Substitutions in a nanobody modeled against a SnoaL-like protein

The target was a SnoaL-like domain-containing protein, possibly represented here by a single domain. The site lay where helices, strands and loops came together, mixing hydrophobic side chains with charged ones. The binder was a nanobody of 116 residues. All complexes were computer models, and the binding outcomes were predicted from them, not measured.

Target sequence: MDALTRTLKATIEAADHAITAEDFDELMKFYADDATLVVKPGLTVTGKDSIRRAFVAIAEHFNHSIVVRQGEMQVIPGADVALVVMETLLQATDKVGDKIEISRKATYVFRFIADQWLCAVDNSYGTTLLDNIVEP

Starting nanobody sequence: EVQLQASGGGLVQAGGSLRLSCAASRSIESMPEGGWYRQAPGKQRELVASIFFNEMILYPDSVKGRFAISRDNAENTVYLQMNSLKPEDTAVYYCNTEDAKGREFWGQGTQVTVSS

Modelled complex:
């Protein structure tokens, strides 16, 4: 695993820990100031304040039960940008008590800003492009 | 399974208002998304309003400022308030909701006709 991949993996793991702990002020350190969160196709929120409010609303919906874990990760580097494709496991209990386990292939665009990698686009909804990959 | 029943359509003069209701047969409290779509003759169905987690709301520019989506979990109902109606708002209006696993449930359409 190369140095960029290790750095981005650690950065994403810290964000997942912050989401699970519901430390959304800490979570905002993951994002660039002008970052965009993709909530679903056609619906985005931009800026740390809006992203924080989105996470608060999502946590409330799942009754503060969200646990996020990582799966397989791929990094596609550019000069001062990097694309990450990452399998993410989300576990939660909804308000009627049903347990939910969702696996998604999230994509992130990182920018290198002021000696750190910050997330510029967070597509936590994921991409269906990778859903057609058959695995042995 | 959730059954959805859209109602409140009808004939109204331009500049008028209508309130559409989408009643669910079961609780929608566990469903993160509610939405309204419309389809005019010869056109593709298009999004009119969407509400996620009771916080994130999306309107296309064509209705922004005139339409308001809301959701009442106690009544198991999603509403669409339509104000300042124009003839180009004439369409069949459909509601949907989506559970946390991405399974969509759609209502029957209700006709809205706006006369000049």
């Amino acid at each position: 695993m190369d140095a960029l991949t290790r750095t981005l993996k650690a950065t994403i793991e810290a964000a997942d820990h912050a989401i699970t702990a519901e430390d959304f002020d800490e979570l905002m350190k993951f994002y660039a100031d002008d970052a965009t969160l993709v909530v679903k196709p056609g619906l985005t929120v931009t800026g740390k304040d809006s992203i924080r409010r989105a996470f608060v609303a999502i946590a409330e919906h799942f009754n503060h039960s969200i646990v996020v874990r990582q799966g397989e990760m791929q990094v596609i580097p550019g000069a001062d940008v990097a694309l990450v494709v990452m399998e993410t496991l989300l576990q939660a209990t909804d308000k009627v008590g049903d347990k939910i386990e969702i696996s998604r292939k999230a994509t992130y665009v990182f920018r290198f800003i002021a000696d750190q990698w910050l997330c510029a686009v967070d597509n936590s909804y994921g991409t269906t492009l990778l859903d057609n990959i058959v695995e042995p | 399974e959730v059954q959805l029943q859209a109602s409140g359509g009808g004939l109204v003069q331009a500049g008028g208002s209508l309130r559409l209701s989408c009643a669910a047969s079961r609780s929608i409290e566990s469903m993160p998304e509610g939405g309204w779509y419309r389809q005019a003759p010869g056109k593709q169905r298009e999004l009119v309003a969407s509400i996620f987690f009771n916080e994130m709301i999306l309107y296309p520019d064509s209705v922004k400022g005139r339409f308001a989506i809301s959701r009442d979990n106690a009544e198991n109902t999603v509403y669409l308030q339509m104000n300042s109606l124009k003839p180009e708002d004439t369409a069949v209006y459909y509601c949907n909701t989506e559970d946390a696993k991405g399974r969509e449930f759609w209502g029957q359409g209700t006709q809205v006709t706006v006369s000049s």

Numbering ran sequentially along each chain, without an antibody numbering scheme. Every substitution was made in the binder, and each round was compared with the parent sequence, the best design up to that point.

Round 1 combined p.Glu33Ser in CDR1, p.Leu58Asp in CDR2 and p.Lys101Tyr in CDR3. Glu33 had formed a salt bridge with target Lys40, Leu58 had rested on target Gly42 and Leu43, and Lys101 had lacked a steady partner. Adding the three was predicted to make binding tighter, and all were kept. Ser33 and Asp58 only grazed the old partners, but binder Glu98 took over the bridge to Lys40. Tyr101 lay against target Ile100 and Ile102, hydrogen-bonded to the backbone of target Glu101, and bonded through its own backbone to target Arg104. An aromatic ring plausibly suited those isoleucines, although no substitution was tested separately.

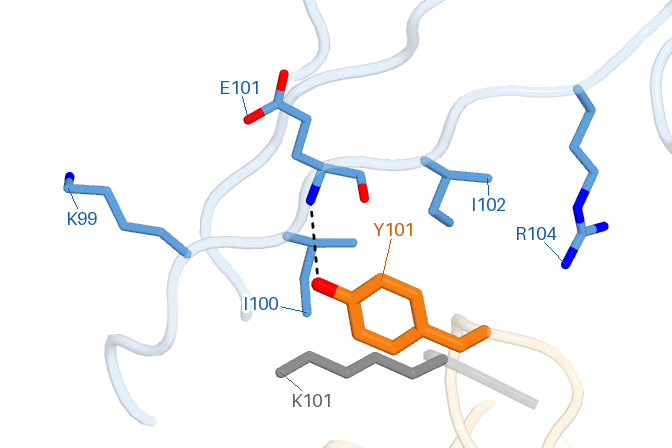
The p.Lys101Tyr substitution beside target Ile100, Glu101, Ile102 and Arg104, with the old side chain gray, the new one orange and target residues blue. The close-ups each come from a single predicted structure, whose polar contacts are dashed; only those that persist from model to model count as bonds in the text.

Round 2 tested p.Phe52Val in CDR2, where the phenylalanine had packed against target Val39, Lys40 and Leu43. With valine in place, predicted binding rose sharply, and this became the parent sequence. Val52 kept Lys40 and Leu43 but no longer reached Val39. The gain despite reduced contact suggested that the ring had been too bulky, and that a compact hydrophobic group let the loop sit more comfortably.

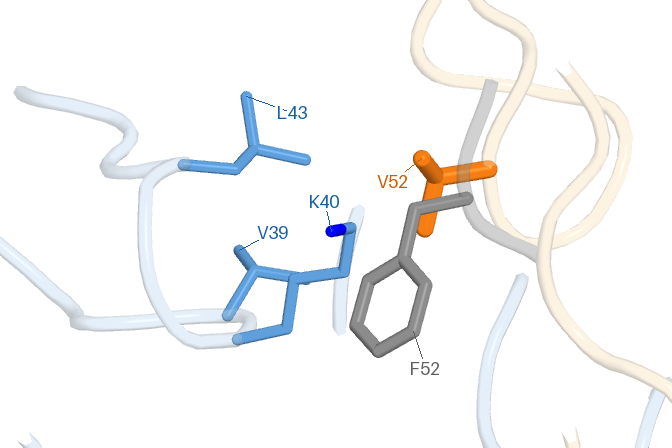
The p.Phe52Val substitution with target Val39, Lys40 and Leu43.

Round 3 tried p.Met31Phe in CDR1, where methionine had only brushed target His61. The likely effect was that binding got neither stronger nor weaker, so the parent sequence stood. Phe31 met His61 just as lightly, apparently leaving its ring little surface to cover.

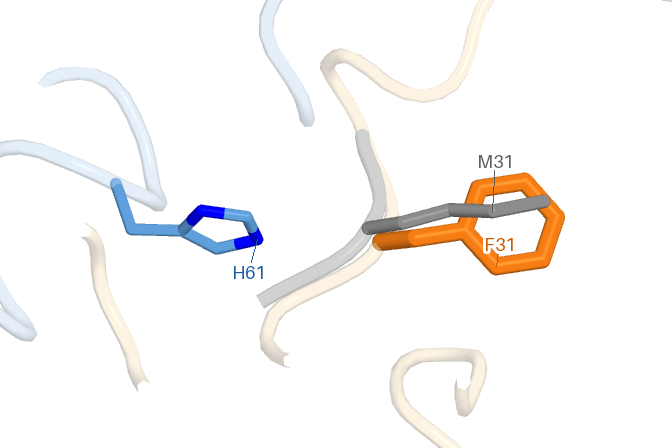
The p.Met31Phe substitution near target His61.

Round 4 introduced p.Gly102Gln at a CDR3 position with no stable target contact. When glutamine went in, computed affinity held, and the substitution was dropped. Gln102 packed against target Arg104 and Tyr125 and hydrogen-bonded to the Tyr125 backbone and to target Thr128. Those bonds may only have repaid the cost of taking polar groups out of water.

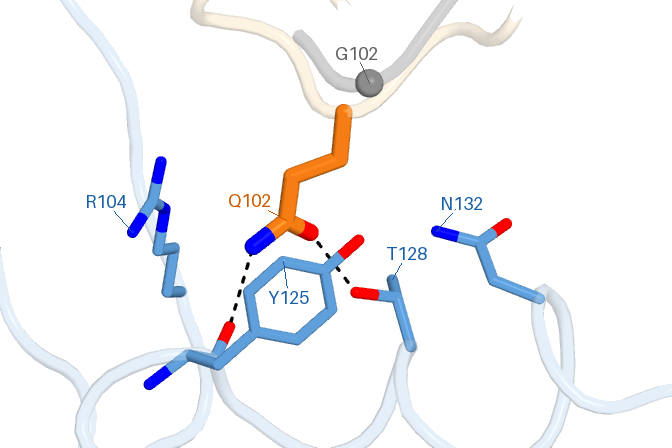
The p.Gly102Gln substitution among target Arg104, Tyr125, Thr128 and Asn132.

Round 5 reversed a CDR1 charge with p.Glu29Lys. The glutamate had leaned on target Lys95. Adding lysine was expected to make binding no different, and Glu29 stayed. Lys29 made only glancing contact with target His61 and Lys95, suggesting that the earlier pairing of opposite charges had contributed little.

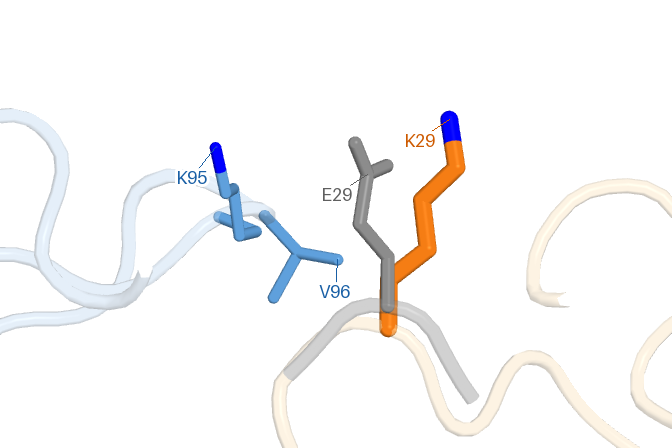
The p.Glu29Lys substitution near target Lys95 and Val96.

Round 6 paired p.Met56Leu in CDR2 with p.Gly102Leu in CDR3. Met56 had touched target Val39, Leu43, Val45 and Ala54, while Gly102 still had no partner. With both leucines in place, modeled binding rose, and both were carried forward. Leu56 retained all but Val45, and Leu102 settled against target Pro41 and Tyr125, while binder Ser30 lost contact with target Asp94. Covering those rings with a nonpolar side chain might have paid where glutamine had not, but the gain could also have come from Leu56.

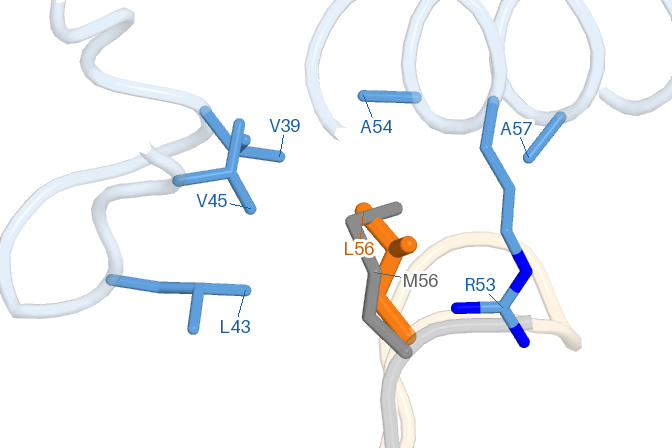
The p.Met56Leu substitution with target Val39, Leu43, Val45 and Ala54.

Round 7 combined p.Ser27Val in CDR1, p.Leu56Ile and p.Glu98Trp. Ser27 had skimmed target Val96, Leu56 had packed against target Val39, Leu43 and Ala54, and Glu98 had held the salt bridge to target Lys40. The likely effect was that binding got much weaker, and none was kept. Val27 packed against Val96, Ile56 kept the leucine's partners, and Trp98 lay on target Pro41 and Asn132. Binder Val52 and Asp58 also gained packing on Val39 and Leu43, respectively. Losing the salt bridge was the most evident suspect, though isoleucine's different branching or Val27 could have contributed.

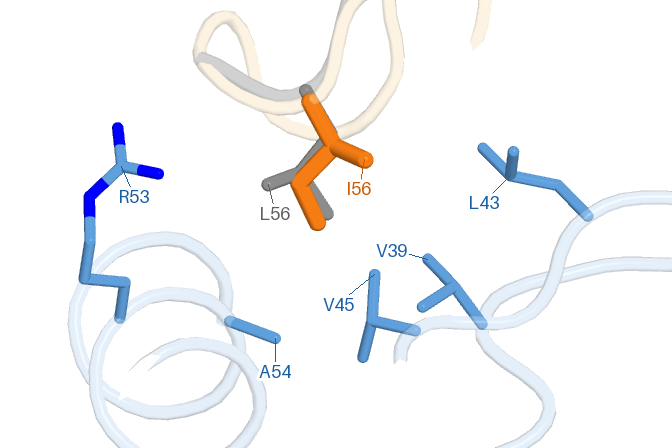
The p.Leu56Ile substitution with target Val39, Leu43 and Ala54.

Round 8 tested p.Pro32Ile in CDR1, where proline had rested against target His61. When isoleucine went in, predicted affinity rose, and the parent sequence was updated. Ile32 had the same partner, so the contacts did not explain the gain. A fuller hydrophobic surface or release of proline's backbone constraint might have helped.

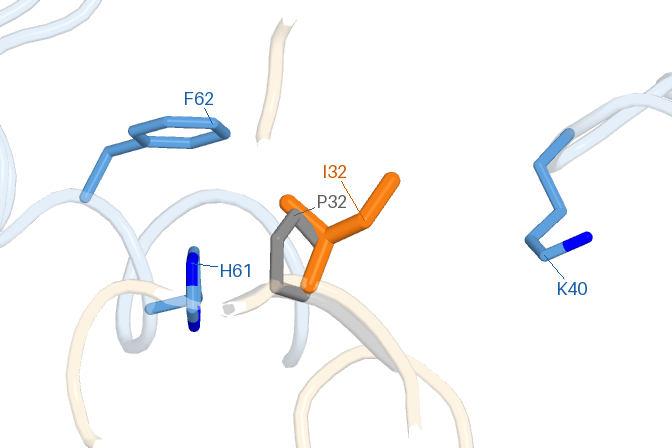
The p.Pro32Ile substitution with target Lys40, His61 and Phe62.

Round 9 tried p.Asp58Glu, lengthening an acidic side chain that had lain against target Leu43. Adding it was predicted to leave binding about the same, and aspartate stayed. Glu58 also rested on Leu43, and its extra reach found no new partner.

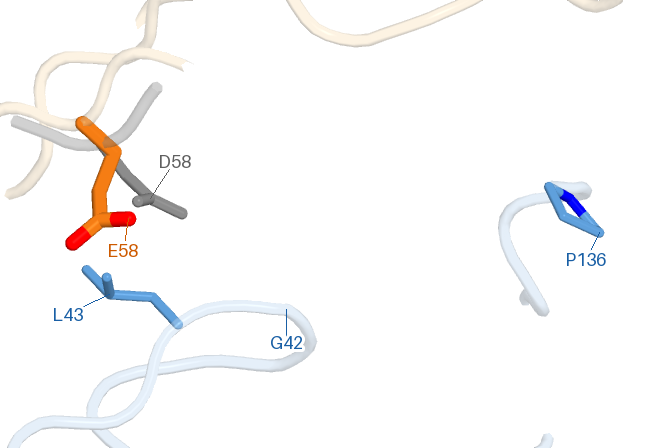
The p.Asp58Glu substitution near target Gly42, Leu43 and Pro136.

Round 10 joined p.Asp58Tyr with p.Glu104Gly in CDR3. Asp58 had touched target Leu43, and Glu104 had had no lasting contact. With both in place, computed binding stayed level, and neither was adopted. Neither new residue engaged the target steadily, which suggested that the contact from position 58 was dispensable.

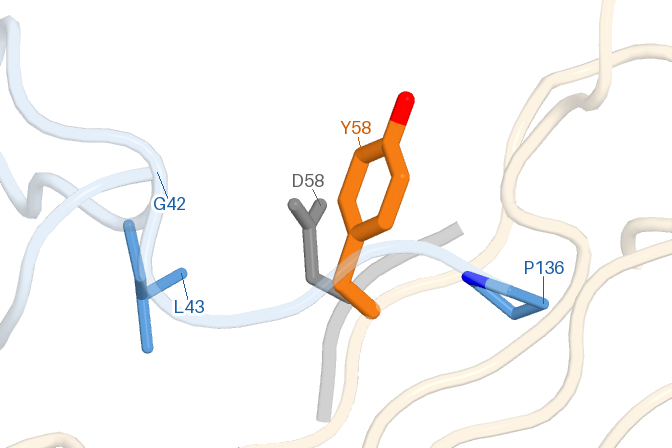
The p.Asp58Tyr substitution near target Gly42, Leu43 and Pro136.

Round 11 combined p.Glu29Leu, p.Val52Leu and p.Phe53Tyr. Glu29 had touched target Lys95, and Val52 target Lys40 and Leu43. Phe53, in CDR2, had nestled among target Val39, Ala57, Ile58, His61 and Phe62. The likely effect was that binding got far weaker, so the parent sequence stood. Leu29 only grazed target Asp94 and Asp98, Leu52 additionally reached Val39, and Tyr53 kept the phenylalanine's partners. Binder Ser33 lost Lys40, and binder Leu56 lost target Ala54. Renewed bulk at 52, consistent with round 2, or a hydroxyl in the largely nonpolar pocket around 53 could have displaced the loops, but the causes were not separated.

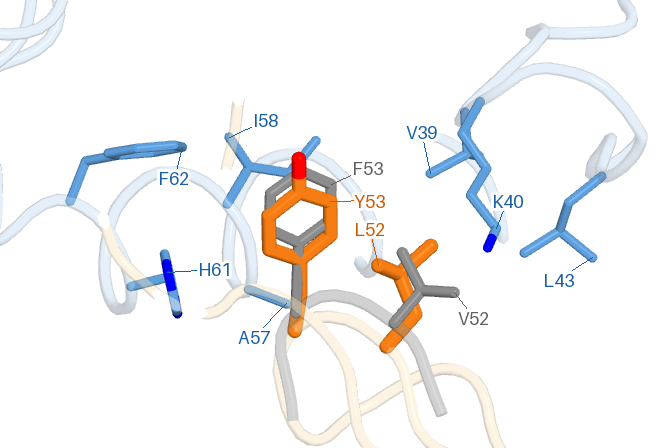
The p.Phe53Tyr and p.Val52Leu substitutions with target Val39, Lys40, Leu43, Ala57, Ile58, His61 and Phe62.

Round 12 introduced p.Gly34Leu in CDR1, at a position without steady target contact. When leucine went in, modeled affinity held, and glycine was retained. Leu34 did not engage the target either. Binder Asn54 gained a hydrogen bond to target His61, and binder Leu56 traded target Val39 and Leu43 for Ala57, apparently with no net benefit.

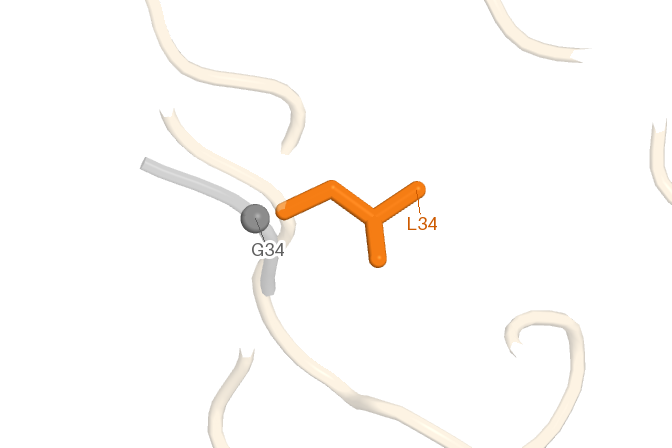
The p.Gly34Leu substitution, with no target residue close enough to be drawn.

Round 13 combined p.Met31Phe, p.Asn54Gly in CDR2 and p.Glu104Gln. Met31 and Asn54 had each brushed target His61, and Glu104 had had no regular partner. Adding the three was expected to make binding tighter, and all entered the parent sequence. Phe31 still only brushed His61, Gly54 made no steady contact, and Gln104 grazed target Asn132 and Val134. These light contacts did not account for the gain. Since Phe31 alone had been neutral in an earlier parent, glycine easing the CDR2 turn or the loss of charge at 104 seemed more plausible.

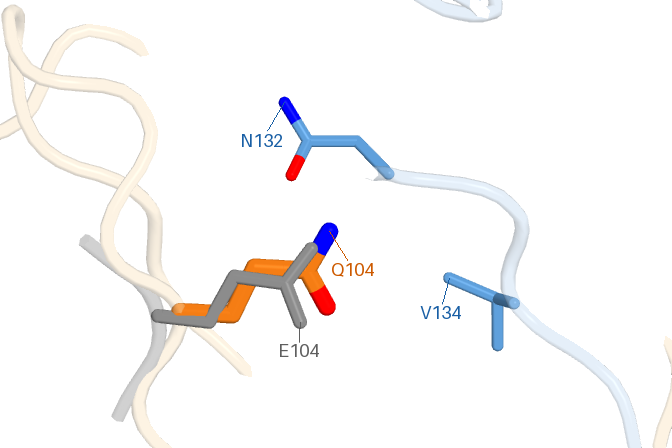
The p.Glu104Gln substitution near target Asn132 and Val134.

Round 14 tested p.Asp58Val, where aspartate had by then been only skimming target Leu43. With valine in place, predicted binding stayed level, and Asp58 remained. Val58 did pack against Leu43, but the indifference to acidic, aromatic and aliphatic residues suggested a peripheral position.

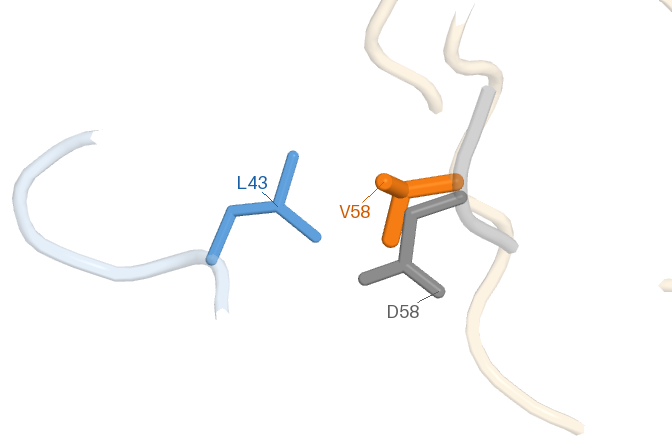
The p.Asp58Val substitution beside target Leu43.

Round 15 tried p.Glu55Ser in CDR2. Glu55 had packed against target Ala57 and hydrogen-bonded through its backbone to target Arg53. The likely effect was that binding got neither stronger nor weaker, and the substitution was set aside. Ser55 lost that bond and barely reached Ala57, while binder Leu56 again exchanged target Val39 and Leu43 for Ala57. The glutamate's contacts thus appeared nonessential.

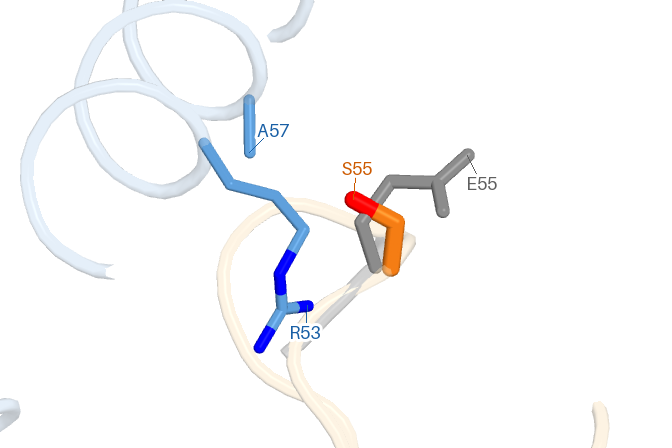
The p.Glu55Ser substitution with target Arg53 and Ala57.

The best design came from round 13. It carried p.Met31Phe, p.Pro32Ile, p.Glu33Ser, p.Phe52Val, p.Asn54Gly, p.Met56Leu, p.Leu58Asp, p.Lys101Tyr, p.Gly102Leu and p.Glu104Gln. Its interface was modeled with confidence, and its predicted binding was far stronger than that of the starting nanobody.

Final nanobody sequence: EVQLQASGGGLVQAGGSLRLSCAASRSIESFISGGWYRQAPGKQRELVASIVFGELIDYPDSVKGRFAISRDNAENTVYLQMNSLKPEDTAVYYCNTEDAYLRQFWGQGTQVTVSS

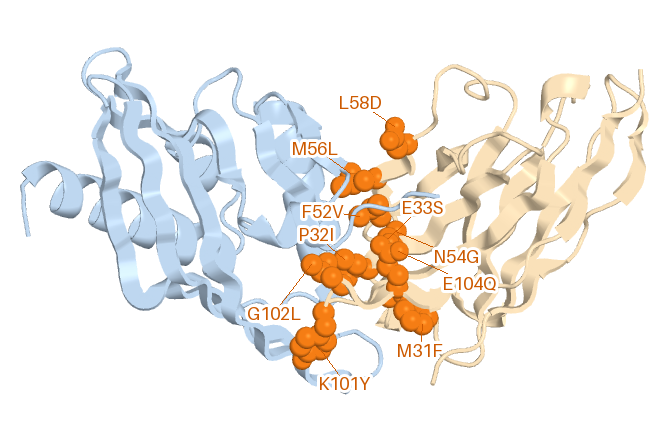
The final complex, with the target pale blue, the binder pale orange and side chains differing from the start as orange spheres.

Overall, the predictions favored close-fitting hydrophobic side chains around an acidic partner for target Lys40. The clearest preferences, each tested alone, were compact valine at binder position 52, against target Lys40 and Leu43, and isoleucine at 32, against target His61 and finally Lys40 too. The favored design also placed Phe53 in the pocket lined by target Val39, Ala57, Ile58, His61 and Phe62, with Leu56 on target Val39, Leu43, Arg53 and Ala54. In CDR3, Glu98 bridged to Lys40, small Ala100 fitted against target Phe62 and Ile100, aromatic Tyr101 covered target Ile100 and Ile102, and Leu102 covered target Pro41 and Tyr125. Ala100 was never varied, and support for the others rested largely on grouped substitutions, as did that for Gly54 and Gln104.

The predictions argued against bulk at 52 and, less certainly, against a hydroxyl on the ring at 53 or losing the acid at 98. Single substitutions at 29, 31, 34, 55 and 58 offered little, as did extra hydrogen bonds from 102. More contacts did not by themselves bring tighter predicted binding.